A binder for this site on the RNA-binding protein KhpA, from the Terrabacteria group, had to cover aromatic and aliphatic side chains spread across neighbouring helices while accommodating the polar and positively charged groups around them. All structures and outcomes described here were computed rather than measured, with effects on binding inferred from models of each complex.

Target sequence: MKAFVEFVVRSVATRPEAVQVEEAEEAGVRVFRIRVAPEDVGRVIGRQGQVIQAMRTILRAVAARRGERVQVELAQEQPS

Starting minibinder, of 69 residues: NNMTEEERKEEIFEKLAKIGEILTEIVAETEEELEEFLEAMRKLAEAAGLAERIPELDKILREKFKKLQ

The predicted pose of the binder on its target:
């Protein structure tokens, strides 16, 4: 899951070298926290949140196969 | 950075398709699950500047799903 998040975020970022993805487990939920250059925040969210929601849809499907719960957060914005 | 924009997009597409094939095997057991997954992949491809390659991506992933059936 982490490698997928890193790939997507780096693929849309103008500064892929600044991308950091942290994985943590909090209260039984696997949390991915994304950090990007400030100019890339809007790209990671996407128009009407389409990019971040697409990542969430895929990650939830993968996590469901494993019996896990998942959240994705962008460090410089209100999480969904 | 010694890659052109075309070379970067081609590399991204190749990796996206490869990851997409792996994810198809994991998440898509029914046609309904496949269609939901494909829609998410299309949005990611569009965001990466690969909107023109979406039909090709769809074909690759649908063919992967067919082979798993």
């Amino acid at each position: 899951m982490k490698a997928f998040v890193e790939f997507v975020v780096r693929s849309v970022a103008t500064r892929p070298e600044a991308v950091q993805v942290e994985e943590a487990e909090e209260a039984g939920v696997r949390v991915f926290r994304i950090r990007v250059a400030p100019e890339d925040v809007g790209r990671v969210i996407g128009r009407q949140g389409q990019v971040i929601q697409a990542m969430r849809t895929i990650l939830r499907a993968v996590a469901a196969r494993r019996g896990e719960r998942v959240q994705v957060e962008l460090a410089q914005e209100q999480p969904s | 950075n010694n890659m052109t924009e075309e070379e970067r997009k081609e590399e991204i597409f190749e990796k996206l398709a490869k990851i997409g094939e792996i994810l198809t095997e994991i998440v898509a057991e029914t046609e309904e699950e496949l269609e939901e997954f494909l829609e998410a992949m299309r949005k990611l491809a569009e965001a990466a500047g690969l909107a023109e390659r979406i039909p090709e991506l769809d074909k690759i992933l649908r063919e992967k799903f067919k082979k798993l059936q």

In the starting model, the binder's first helix ran from target Ser11 past Phe7 and Phe4 to Val62 and Arg65. Its second helix lay against target Ala54, Thr57 and Ile58 and also reached Phe4, Val8 and Arg65. Each mutant was made by swapping residues in the running best binder, initially this design.

Lys15→Glu was a predicted winner for binding the target. This first-helix position rested against target Phe7 with either side chain, while binder Arg8 gained a hydrogen bond to the backbone of target Arg10. That bond may have helped, but the contacts at the swapped position did not explain the gain. The mutant became the running best.

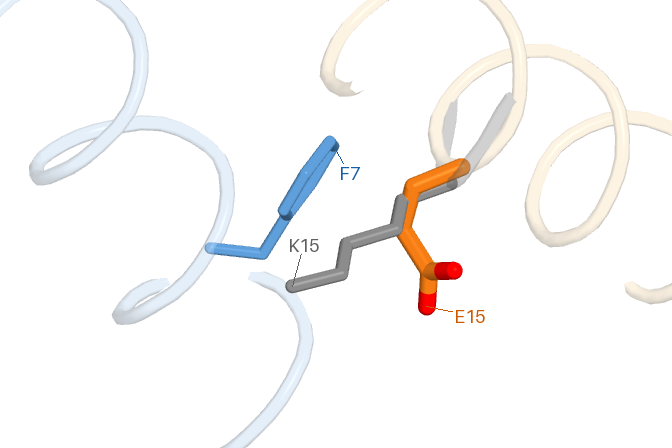
Lys15→Glu is shown beside target Phe7, with the old side chain in gray, the new one in orange and the target in blue. The close-ups each come from a single predicted structure, whose polar contacts are dashed; the text counts only contacts that most of the models share.

Once Ile19→Val was in the sequence, predicted affinity was essentially unchanged. Isoleucine had reached from the first helix to target Phe4 and Phe7, whereas the shorter valine met only Phe4. Binder Arg8 also lost its bond to target Arg10, and binder Lys43 its contact with target Ala54, apparently at little cost. Ile19 was retained.

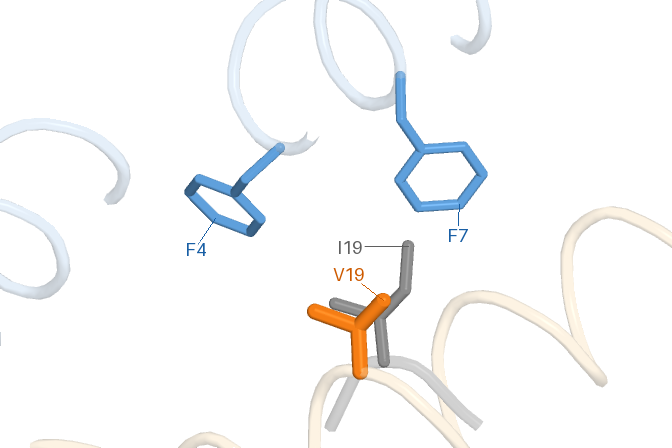
Ile19→Val is shown with target Phe4 and Phe7.

When the binder underwent Ala48→Met, its complex with the target was expected to form more readily. Alanine, on the second helix, had only grazed target Ser11 and Val12, but methionine settled against Phe7, Val8 and Ser11. Its long, flexible, nonpolar side chain probably filled space that a methyl group left open. Although binder Lys43 lost contact with target Ala54, the swap was carried forward.

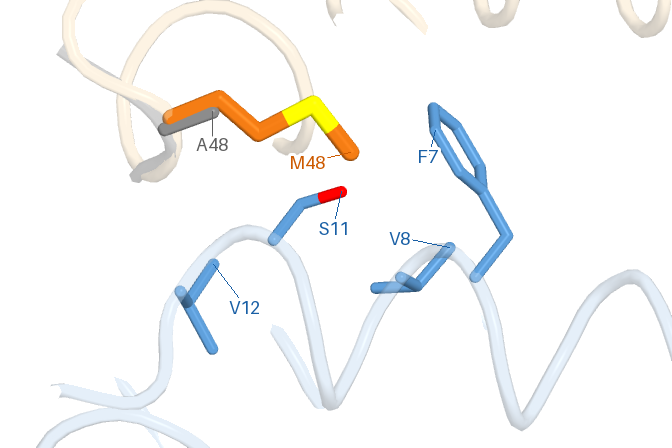
Ala48→Met is shown with target Phe7, Val8, Ser11 and Val12.

The combination of Leu16→Met, Ile26→Lys, Glu33→Leu and Leu44→Arg was a heavy loser for predicted binding. Beforehand, binder Leu16 had touched target Phe7, binder Ile26 had met target Val62 and Arg65, and binder Glu33 had formed a salt bridge with that arginine. Binder Leu44 had sat among target Phe4, Val8, Val51 and Ala54. The mutant could not be placed reliably, so its contacts were unknown. Burying a charge at position 44 was a plausible cause, but no swap was tested alone, and all were discarded.

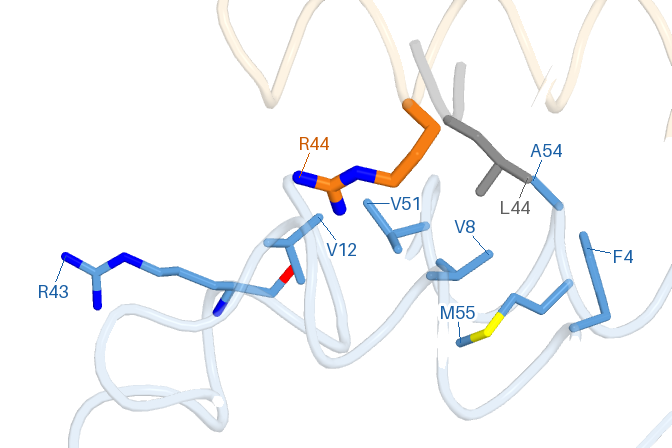
Leu44→Arg is shown overlaid on the earlier design's pose, among target Phe4, Val8, Val12, Arg43, Val51, Ala54 and Met55.

With Ala47→Glu in the sequence, computed affinity was lower. The second-helix alanine had lightly brushed target Val12 and Val51, and glutamate pressed more fully against Val51. The closer contact probably did not repay the cost of stripping water from a carboxylate beside a nonpolar group. The running best kept Ala47.

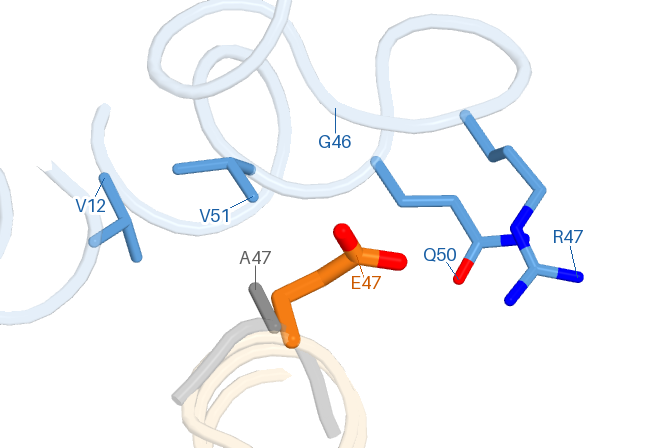
Ala47→Glu is shown with target Val12, Gly46, Arg47, Gln50 and Val51.

After Glu15→Arg, the complex was predicted to form about as readily as before. Both side chains lay against target Phe7. Because arginine restored a positive charge without an evident penalty, charge reversal alone was unlikely to explain the earlier advantage of glutamate over lysine. Glu15 stayed.

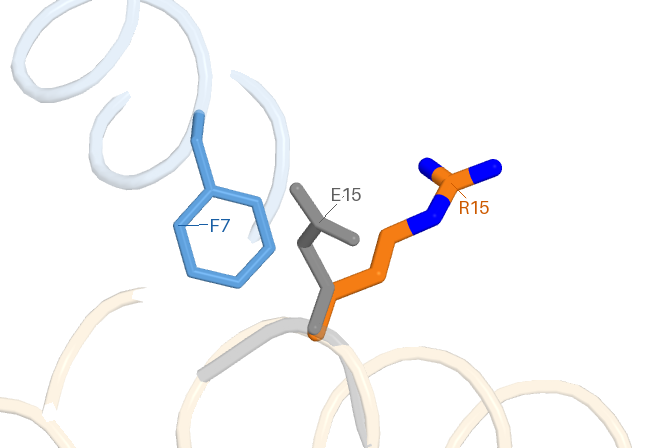
Glu15→Arg is shown with target Phe7.

Together, Phe37→Leu, Ala40→Gln and Lys43→Phe made a winner for modelled binding. Along the binder's second helix, Leu37 preserved the contact with target Ile58, and Gln40 reached target Thr57 as well as the Ala54 and Ile58 that alanine had met. Binder Phe43 kept lysine's contact with target Gln50 and added Ala54, while binder Met41 lost touch with target Ile58. Broader coverage of this target helix may have produced the gain, though no single swap could be credited. All three entered the running best.

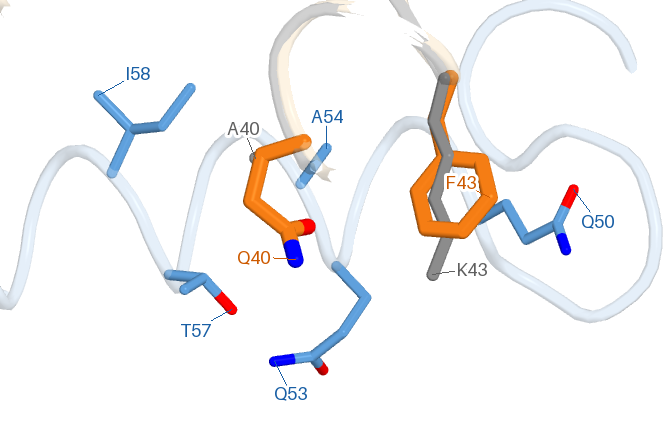
Ala40→Gln and Lys43→Phe are shown with target Gln50, Gln53, Ala54, Thr57 and Ile58.

Once Glu29→Gln was in place, expected affinity was about the same. Glutamate, in the loop between the binder's first and second helices, had lain along target Arg65 and formed a salt bridge with it, whereas neutral glutamine scarcely reached it. The ion pair apparently contributed little, as is common where water competes for charged groups. The swap was not adopted.

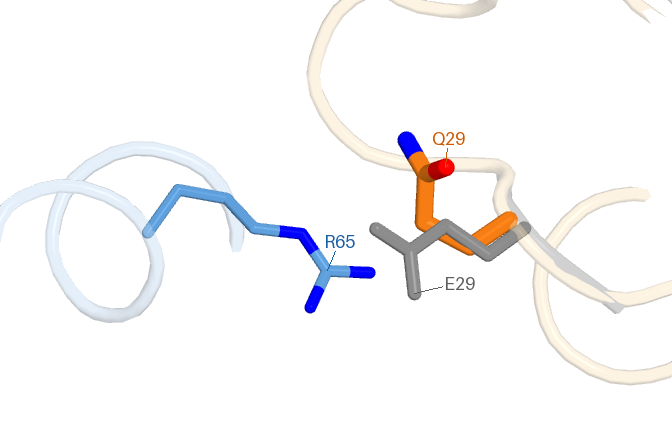
Glu29→Gln is shown with target Arg65.

When the binder underwent Glu29→Ser, the modelled complex was about as ready to form. The small hydroxyl-bearing residue made a hydrogen bond to target Arg65 in place of the salt bridge and packing. This again suggested that the loop position did not require a negative charge, and the running best stood.

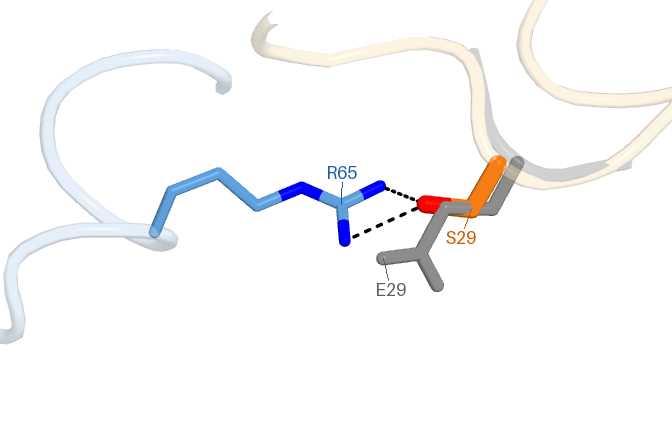
Glu29→Ser is shown with target Arg65.

The mutant carrying Ile19→Phe, Val27→Ile, Ala47→Gly and Glu52→Asn was a predicted winner for binding. Binder Phe19 added target Ala3 to the existing contacts with Phe4 and Phe7. Binder Ile27, like valine, rested on target Ala61 and Val62 and hydrogen-bonded through its backbone to Arg65. Binder Gly47 only skimmed target Val12 and Val51, as alanine had, and position 52, on the third helix, made no lasting target contact in either form. Binder Arg8 regained its bond to the backbone of target Arg10. Extra nonpolar surface on the first helix may have helped, but the contributions were not separated. All four swaps were carried forward.

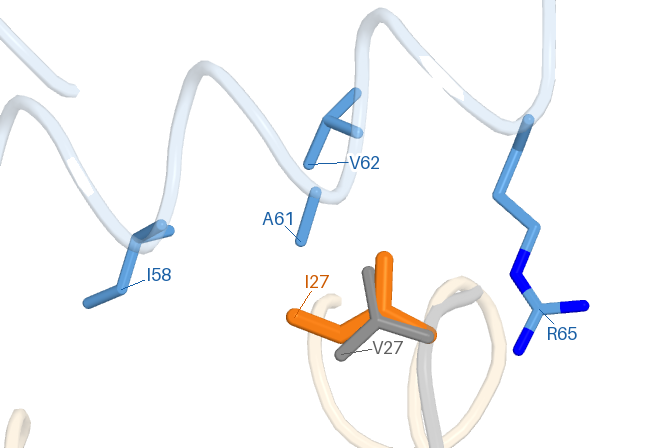
Val27→Ile is shown with target Ile58, Ala61, Val62 and Arg65.

With Ile12→Thr, Phe19→Gly, Ile27→Val and Met48→Ala in the sequence, predicted affinity was far lower. Binder Thr12 kept target Ser11 but lost Phe7, binder Gly19 held no stable contact, and binder Ala48 gave up target Phe7 and Val8, retaining only Ser11. Binder Val27 preserved its position's contacts, and binder Phe43 picked up target Ala54. Uncovering target Phe7 from several sides was a likely cause, and glycine may also have loosened the first helix. The result agreed with the earlier benefit of Met48 alone, and the mutant was discarded.

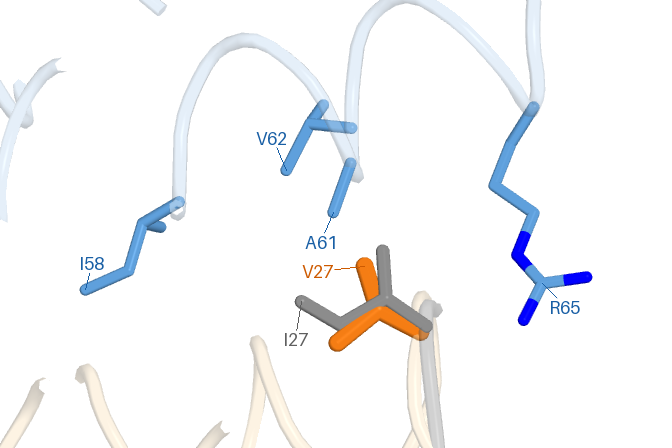
Ile27→Val is shown with target Ile58, Ala61, Val62 and Arg65.

After Phe19→Arg, the complex was expected to form about as readily. Arginine met the same target residues as the ring had, namely Ala3, Phe4 and Phe7. Its methylene chain and flat guanidinium group could plausibly cover a similar surface, so an aromatic residue did not seem essential. Phe19 was kept.

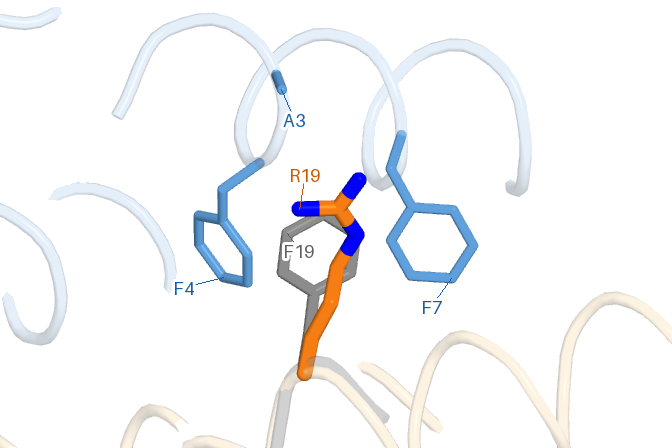
Phe19→Arg is shown with target Ala3, Phe4 and Phe7.

Phe19→Tyr was neutral for predicted binding. Tyrosine stayed against target Phe4 and Phe7 but lost Ala3, while binder Phe43 gained target Ala54. The added hydroxyl appeared to be tolerated without offering an advantage, and the running best was unchanged.

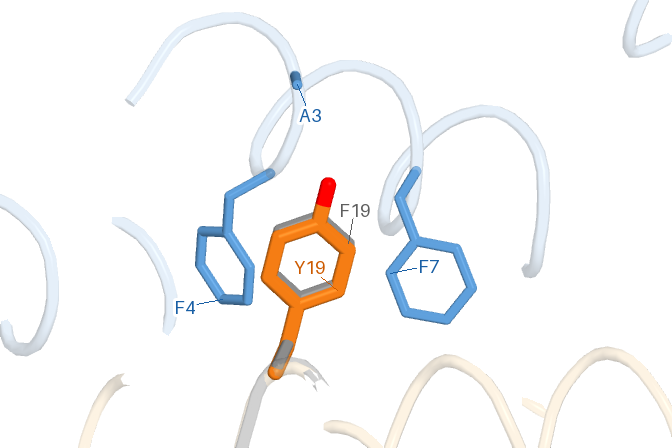
Phe19→Tyr is shown with target Ala3, Phe4 and Phe7.

Once Gly47→Trp was in the sequence, modelled affinity was much lower. Glycine had hardly met target Val12 and Val51, whereas tryptophan lay against target Val12, Arg43, Gly46, Arg47 and Val51 and hydrogen-bonded to the Arg43 backbone. Binder Arg8 also gained a bond to the backbone of target Ser11. These added contacts did not themselves explain the loss. Taken with the glutamate result, it suggested that larger side chains crowded this part of the interface. Gly47 remained.

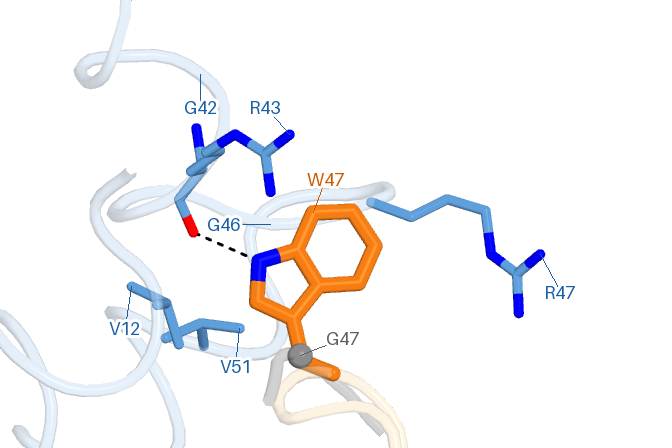
Gly47→Trp is shown with target Val12, Gly42, Arg43, Gly46, Arg47 and Val51.

When the binder underwent Ile12→Thr alone, its complex was computed to form about as readily. On the first helix, isoleucine had touched target Phe7 and Ser11, and threonine here kept only Phe7. Binder Arg8 lost its bond to target Arg10, while binder Phe43 gained target Ala54. This swap by itself was therefore unlikely to account for the large loss in the earlier mutant that contained it. It was not carried forward.

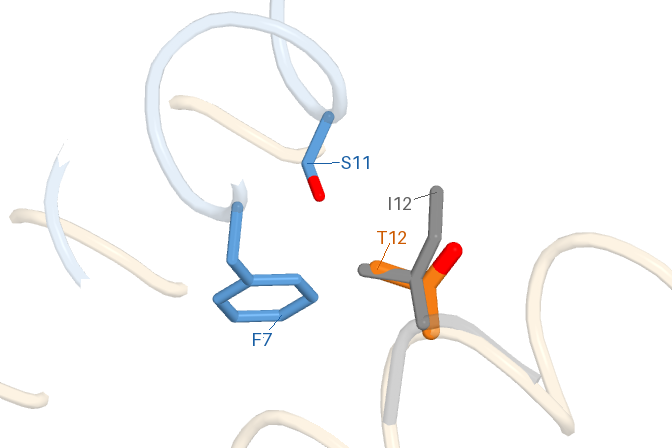
Ile12→Thr is shown with target Phe7 and Ser11.

The combination of Ile12→Tyr, Leu16→Thr and Gln40→Leu was a predicted loser for binding, by a wide margin. In the running best, binder Ile12 and Leu16 both touched target Phe7, and binder Gln40 spanned target Ala54, Thr57 and Ile58. No dependable arrangement of the mutant complex emerged. A bulky ring at position 12, a polar, β-branched residue at 16 or the loss of the amide at 40 could each have disturbed the fit, but the cause remained unresolved. The swaps were rejected.

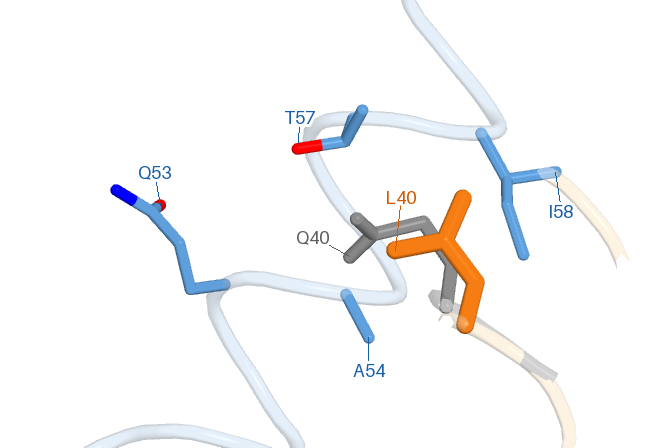
Gln40→Leu is shown with target Gln53, Ala54, Thr57 and Ile58.

The best design overall carried Lys15→Glu, Ile19→Phe, Val27→Ile, Phe37→Leu, Ala40→Gln, Lys43→Phe, Ala47→Gly, Ala48→Met and Glu52→Asn. Its interface was modelled with confidence, and its predicted binding was far better than that of the starting design.

Final sequence: NNMTEEERKEEIFEELAKFGEILTEIIAETEEELEELLEQMRFLAEGMGLANRIPELDKILREKFKKLQ

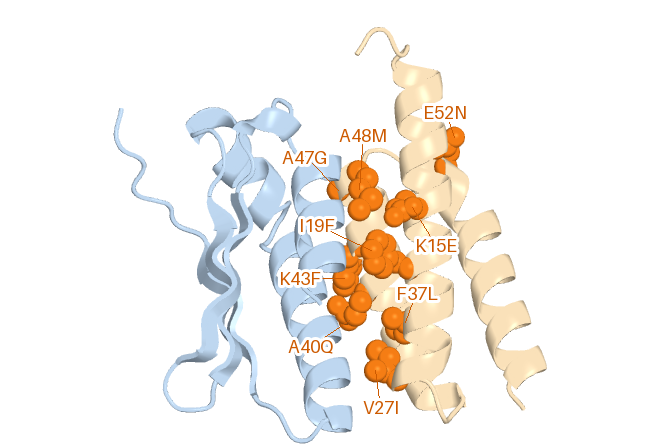
The whole final complex is shown with the target in pale blue, the binder in pale orange and the side chains that differ from the start as orange spheres.

Overall, the predictions favored nonpolar coverage of target Phe4, Phe7 and Val8, supplied by binder Ile12, Leu16, Phe19, Leu23, Leu44 and Met48. The clearest single lesson was the preference for methionine over alanine at binder position 48. Position 19 accepted aliphatic, aromatic and arginine side chains, position 12 tolerated threonine, and at position 15 glutamate outperformed lysine, with arginine about level with glutamate. On the target helix running from Gln50 to Arg65, the favored design placed aliphatic binder residues at 23, 26, 27 and 37 alongside Gln40 and Phe43, although their individual worth was not established. Binder Glu29 and Glu33 paired with target Arg65, but a neutral polar residue served equally well at position 29.

The predictions also favored keeping binder position 47 small, as alanine or glycine, and avoiding glutamate or tryptophan there. Less certainly, because the evidence came from combined swaps, they argued against placing a charge at position 44, replacing Leu16, or trimming several of the side chains around target Phe7 at once.